The target was a tyrosine-specific protein phosphatase domain-containing protein from Burkholderiales.

Target sequence: MRFNNISDTTPEREQRLVRVLSRHAAAKREPLAGEVCVSITNPRQSAPPLEGYADILRLGFHDTDREGGNFTVMSRAHAQAVLEFAAKHKAAPLMVHCEAGASRSVGIGLFLAAWLNRPLLLTATDVLEPNPWVINQLRAAALFRGLSQCDWRLLTCALFGSKDNLAKKTPD

Starting minibinder sequence: MKEELERLLEEVRNADPDEYDELKKRARKMAAAVNKSDDINEEIPDVQSKIKGALVELAERKRRRQ

Folding the sequences together gives this model.
Amino acid sequence: MRFNNISDTTPEREQRLVRVLSRHAAAKREPLAGEVCVSITNPRQSAPPLEGYADILRLGFHDTDREGGNFTVMSRAHAQAVLEFAAKHKAAPLMVHCEAGASRSVGIGLFLAAWLNRPLLLTATDVLEPNPWVINQLRAAALFRGLSQCDWRLLTCALFGSKDNLAKKTPD
Amino acid sequence: MKEELERLLEEVRNADPDEYDELKKRARKMAAAVNKSDDINEEIPDVQSKIKGALVELAERKRRRQ
């Protein structure tokens, strides 16, 4: 079975999707009505043609987990912008893309689907390597912003790994 | 360093799907070498992104051949 959280789609479920695509697929696709986009490119890379989206957040950072050489990591400011954008558009279908659709956009898509409690549609699951720096930056930004938001216990369990079990199972 | 990455990109584009695991391993080694390099050619990250995209396509071909 594919790892695309939806095997059959009603219009209502489709309106709630968080969808992750490659740059190429994103540029070819006709968006759903009201759909918004988080568009990730490398810094200074030309923007893909994304027509018909109700709003687009464009960010430039590389697929890396450490700063150095030719590489720029996702900043805290980038992560804050993602969360603000998602909160602004919490009722809209959401597409996230990067170049390959396999790492940066997957990290963002996984995080936002969990944070917003929405279905996630990914492409090919056996090649996906969610960028851990992206997830950590989003987690840090969410903690700063989101103590008043949703069930953080479940979100941190899904994203942090083993430490969440300690918080639930071994009361400190 | 760009030239080595462009050669790897071409290899991935022309590869048989059974070569996926080996080529992915080579791409990770190249990414580590690039990260430690002093080469400031801004095209290097763009070529790396293309390699990752080509690997995704190769993996999909591997899955479909099943």

All structures and binding effects described here were predicted by computer, and none was measured.

## Variant 1: I40T and V56Y

Against the starting design, I40T with V56Y was predicted to bind more weakly. The binder's loop residue I40 had grazed the target's N70, while V56, in helix 3, had rested against the target's V127. The variant could not be placed reliably, so its contacts were unknown. Tyrosine may have been too bulky for a spot that suited valine. The starting design remained the incumbent, the best so far.

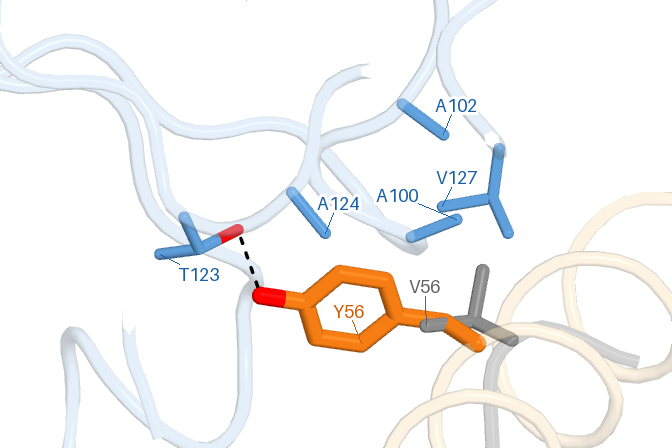
V56Y near the target's A100, A124 and V127, with the old side chain in gray, the new one in orange and target residues in blue. Only one of the repeated predictions is pictured each time, with dashes for its possible hydrogen bonds; some don't hold up in repeat predictions, and the text doesn't count them.

## Variant 2: D39A and K52T

Binding was next computed for D39A with K52T, and the result was a loss relative to the incumbent. The backbone of loop residue D39 had hydrogen-bonded to the target's N70, and K52, in helix 3, had formed a salt bridge with the target's D63. No trustworthy pose emerged. Alanine retains the backbone atoms, whereas threonine lacks lysine's reach and charge, making K52T the likelier culprit.

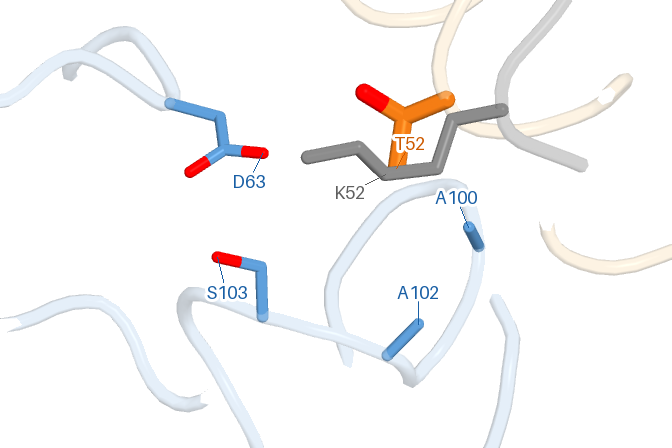
K52T near the target's D63 and A100, with the variant laid onto the earlier design's pose.

## Variant 3: N35M and I40L

Given N35M and I40L, the binder was expected to bind more strongly. In helix 2, N35 had only skimmed the target's R66 and F71, but methionine settled against both, as suits a flexible, nonpolar side chain beside an aromatic ring. L40 met the target's G69 and made a backbone hydrogen bond to N70. The binder lost its D39 hydrogen bond and a salt bridge from E42 to the target's R44, yet this variant became the incumbent.

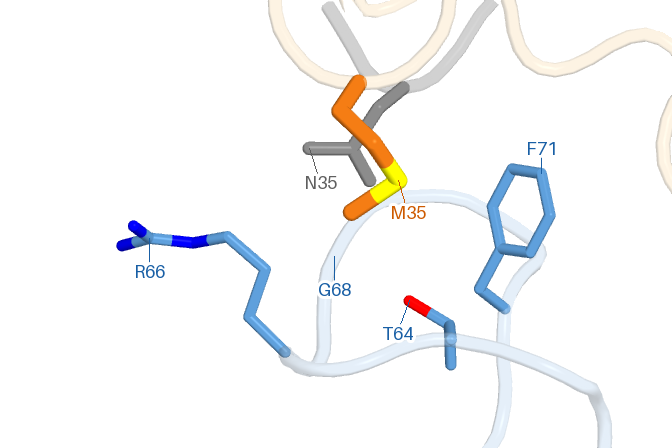
N35M beside the target's R66 and F71.

## Variant 4: E42M and A59L

Compared with the new incumbent, E42M with A59L came out weaker in the prediction. Both sites lay in helix 3, with E42 by now hardly reaching the target's R44 and N70, and A59 lying against its V127. The modelled complex was too uncertain to read. Leucine may have crowded a close fit, but the two mutations could not be separated.

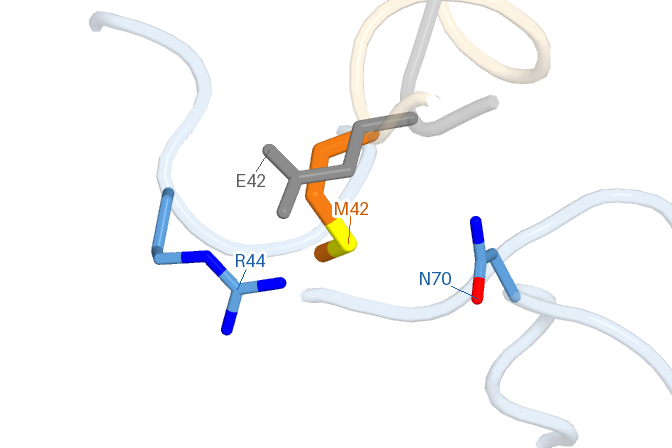
E42M near the target's R44 and N70.

## Variant 5: M35R and E42A

For M35R with E42A, modelled binding fell short of the incumbent's. Arginine replaced methionine's snug contact with the target's R66 and F71 and put a positive charge close to R66, so repulsion was a plausible cause. A42 stayed as marginal as the glutamate had been. A new hydrogen bond from the binder's K24 to the backbone of the target's D126 was not enough to compensate.

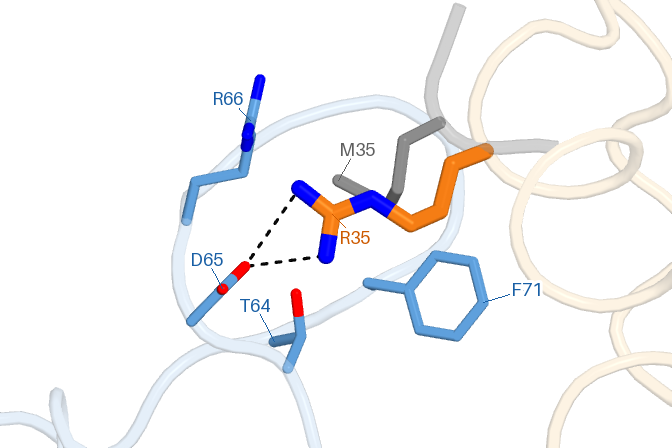
M35R beside the target's R66 and F71.

## Variant 6: I44M and E60K

With I44M and E60K in helix 3, the binder was predicted to hold the target less strongly. Position 44 had no consistent target contact before or after. E60 had brushed the target's A124, and lysine lost even that, while the binder's M35 gained contact with the target's G68. These small shifts did not explain the result.

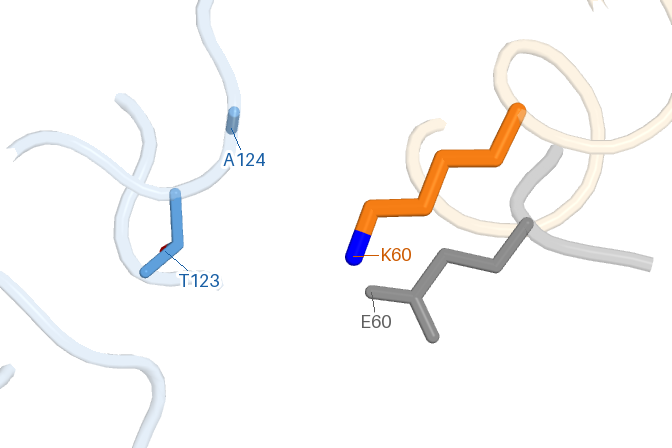
E60K near the target's T123 and A124.

## Variant 7: L40A and K52D

Set against the incumbent, L40A with K52D was far weaker by prediction. In the incumbent, the binder's K52 bridged to both D63 and E129 on the target, and L40 lay against the target's G69. The variant found no dependable pose. Aspartate would bring a negative charge toward those acidic partners, and alanine would remove most of the leucine side chain, so either could have hurt.

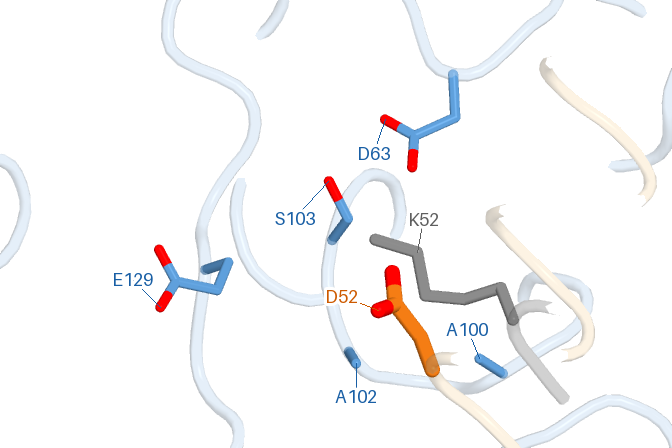
K52D near the target's D63 and E129.

## Variant 8: D46E and S49Q

When binding was computed for D46E with S49Q, the variant trailed the incumbent. In helix 3, D46 and S49 had each hydrogen-bonded to the target's N42, and both longer replacements gave that up. E46 only grazed the target's N42 and Q45, while Q49 bonded to its D63 and R104 instead. The binder's N41 also lost a backbone hydrogen bond to the target's N70. Short polar side chains seemed the better match for N42.

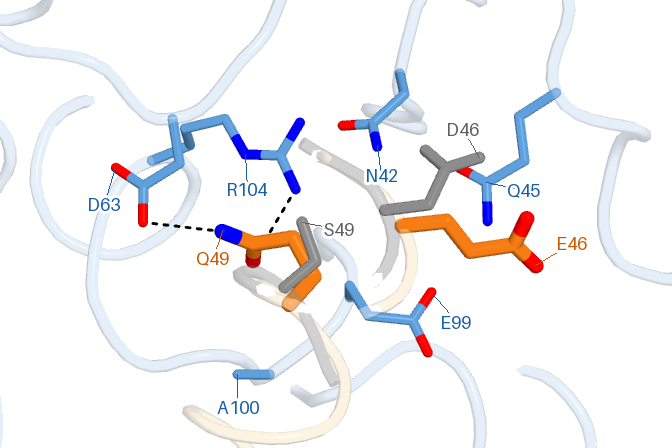
S49Q and D46E among the target's N42, Q45, D63 and R104.

## Variant 9: L40A and N41Y

Carrying L40A and N41Y, the binder was expected to bind much less strongly. Both loop residues had made backbone hydrogen bonds to the target's N70, and the variant's placement was unreliable. A smaller side chain beside a much larger one may have reshaped the loop. L40A had now appeared in two large losses, though never alone.

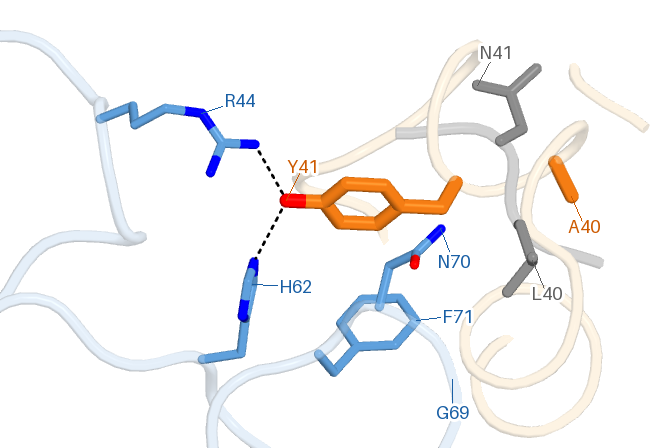
N41Y and L40A near the target's G69, N70 and F71.

## Variant 10: Q48V and K52R

Q48V with K52R was predicted to be far weaker than the incumbent. Q48, in helix 3, had made only glancing contact with the target's F71, and no credible pose showed what replaced it. Arginine kept the charge that K52 offered the target's D63 and E129, but its broad tip may have fitted poorly beside A100. Valine, a poor helix former, could also have been responsible.

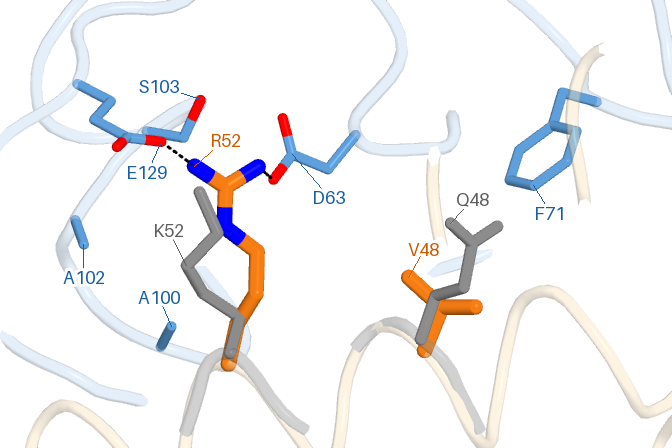
K52R and Q48V near the target's D63, F71, A100 and E129.

## Variant 11: P45L and G53A

For P45L with G53A, computed binding showed a gain over the incumbent. P45 had touched the target's H62, N70 and F71, whereas leucine nestled among H62, T64 and F71. G53 had scarcely reached the target's A100, but alanine's methyl group met both E99 and A100. Replacing proline and glycine may also have steadied helix 3.

The pose shifted. The backbones of the binder's M35 and S37 now hydrogen-bonded to the target's R66, although M35 no longer nestled against it. The binder's V34 left the target's F71, and K24 traded a salt bridge with the target's E129 for a hydrogen bond to the D126 backbone. This variant became the incumbent.

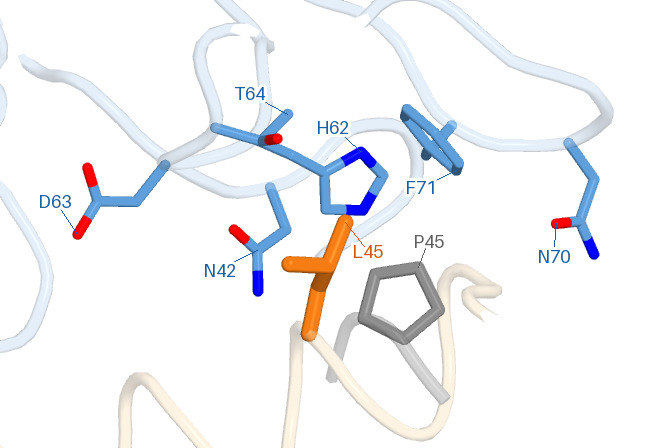
P45L among the target's H62, T64, N70 and F71.

## Variant 12: A31R and S37D

Once A31R and S37D were added, the binder was predicted to bind more strongly still. A31, in helix 2, had made no lasting contact, but arginine reached the target's D63, forming a salt bridge and a hydrogen bond to its backbone. In the loop, D37 kept serine's backbone bond to the target's R66. The arginine was the more visible explanation, though it was not tested alone. Both mutations were carried forward.

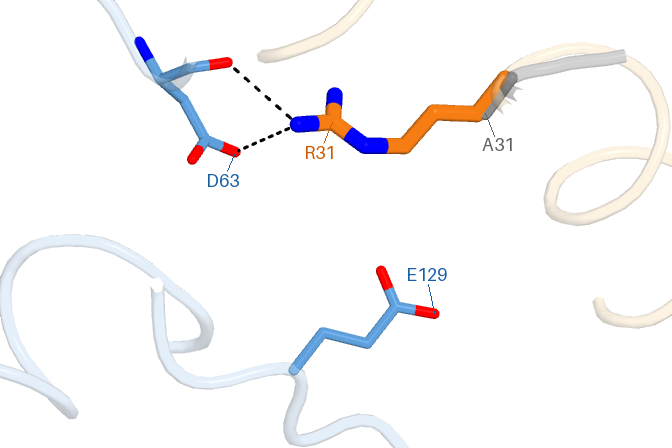
A31R near the target's D63 and E129.

## Variant 13: K50L and V56L

Next to the incumbent, K50L with V56L was modelled as far weaker. In helix 3, L50 leaned on the target's E99, which lysine had only skimmed, but took away a positive charge near that acid. V56 had touched the target's A100 and V127, and leucine kept only V127. As with the earlier tyrosine, a larger residue may have fitted this site poorly.

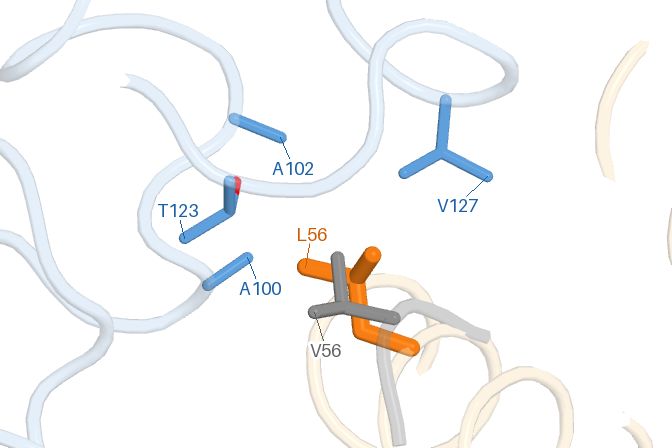
V56L near the target's A100 and V127.

## Variant 14: Y20R and S49L

Predicted binding for Y20R with S49L showed a large loss relative to the incumbent. Y20, in helix 2, had covered the target's D126 and V127 and hydrogen-bonded to D126. The variant had no convincing pose. Arginine removed the aromatic ring, and leucine could not reproduce the hydrogen bond from S49 to the target's N42.

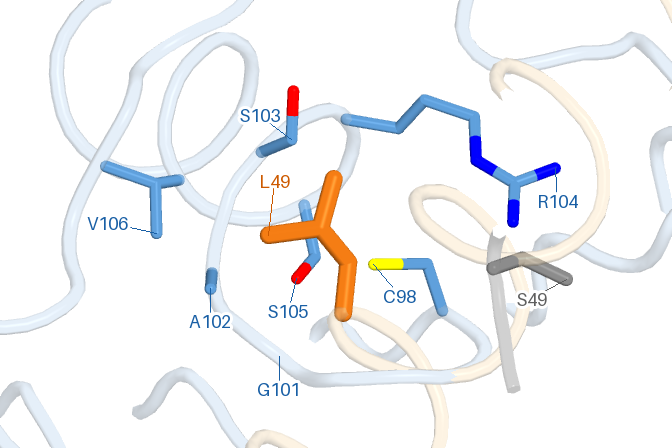
S49L near the target's A102, S103 and R104, with the variant laid onto the earlier design's pose.

## Variant 15: K24L and R28Y

With K24L and R28Y, the binder was expected to bind far less strongly. From helix 2, K24 had bonded to the backbone of the target's D126, and R28 had formed a salt bridge with its E129. The new pose was uncertain, but removing both positive charges opposite this acidic stretch was a likely cause.

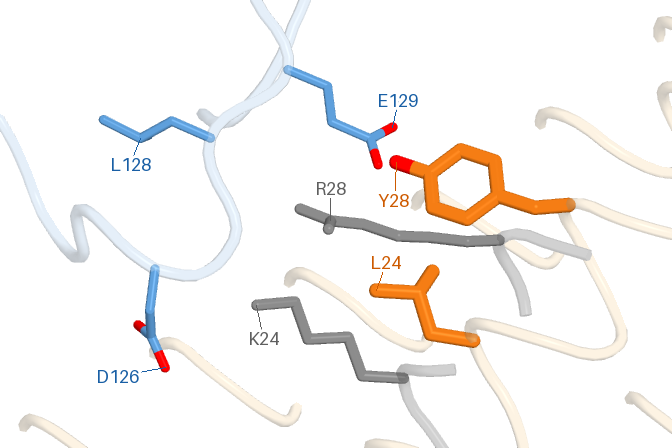
R28Y and K24L near the target's D126, L128 and E129, with the variant laid onto the earlier design's pose.

## Variant 16: Y20F and E42A

Y20F with E42A was stronger than the incumbent in the prediction. Phenylalanine gave up tyrosine's hydrogen bond but stayed against the target's D126 and V127. E42 had by now regained its salt bridge to the target's R44. Alanine lost it, but kept a backbone bond to N70 and sat against N70 and F71. Elsewhere, the binder's A59 met the target's D126, and its R63 formed a salt bridge there, perhaps offsetting the lost bonds. This variant became the incumbent.

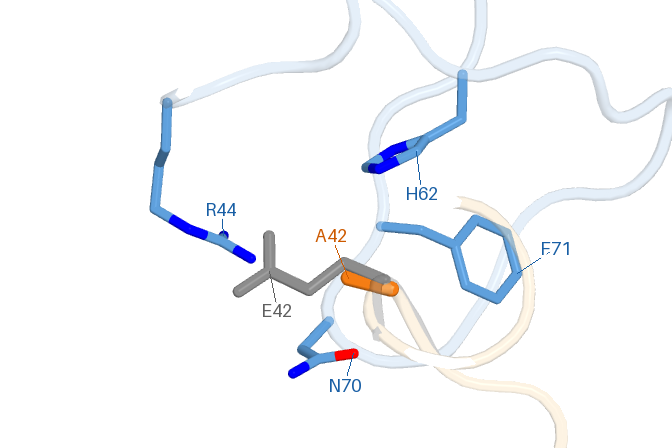
E42A near the target's R44, N70 and F71.

## Variant 17: K36R and N41T

For K36R with N41T, computed binding was about level with the incumbent's. Position 36, in helix 2, remained at the fringe of the target's R66, and loop position 41 at the fringe of N70 and F71, consistent with mild swaps at peripheral sites. The binder's E43 gained a hydrogen bond to the target's N70 without evident benefit, and the incumbent stayed.

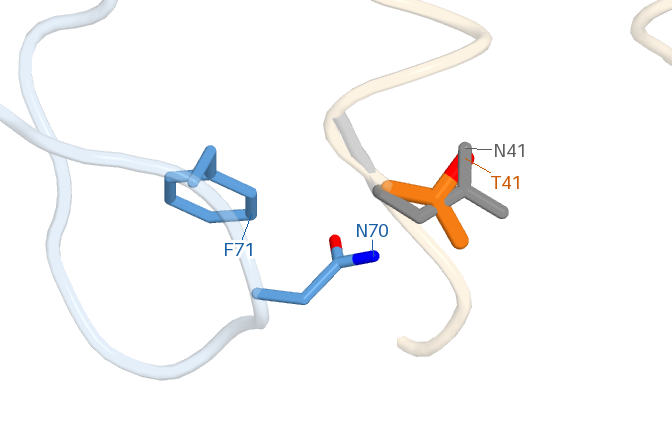
N41T near the target's N70 and F71.

## What the predictions favored

The best design was variant 16, which carried Y20F, A31R, N35M, S37D, I40L, E42A, P45L and G53A. It had a confidently modelled interface and was predicted to bind far better than the start.

Final sequence: MKEELERLLEEVRNADPDEFDELKKRARKMRAAVMKDDDLNAEILDVQSKIKAALVELAERKRRRQ

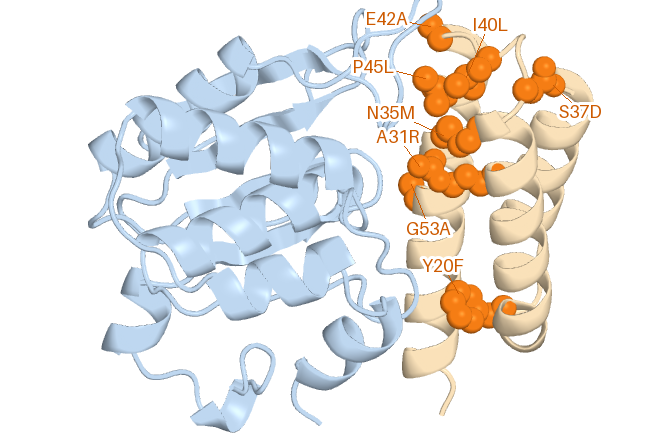
The whole final complex, with the target in pale blue, the binder in pale orange and side chains that differ from the start as orange spheres.

Because mutations came in pairs, preferences at single positions remained inferences. The predictions favored positive binder residues facing the target's acidic ones: R31 and K52 at D63, R28 and K52 at E129, and K24 and R63 around D126. Every variant that replaced K52 fared worse, even with arginine.

They also favored nonpolar side chains of the right size. The binder's L40, A42 and L45 gathered around the target's F71, and its aromatic F20 and compact A53, V56 and A59 covered the surface formed by the target's E99, A100, D126 and V127. Short, polar D46 and S49 suited the target's N42, while the backbones of the binder's M35, D37 and A42 held the target's loop at R66 and N70.

The changes to avoid, by these predictions, were a positive charge at binder position 35, alanine at 40, longer side chains at 46 and 49, extra bulk at 56 or 59, and any loss of the positive charges facing the target's D63, D126 and E129.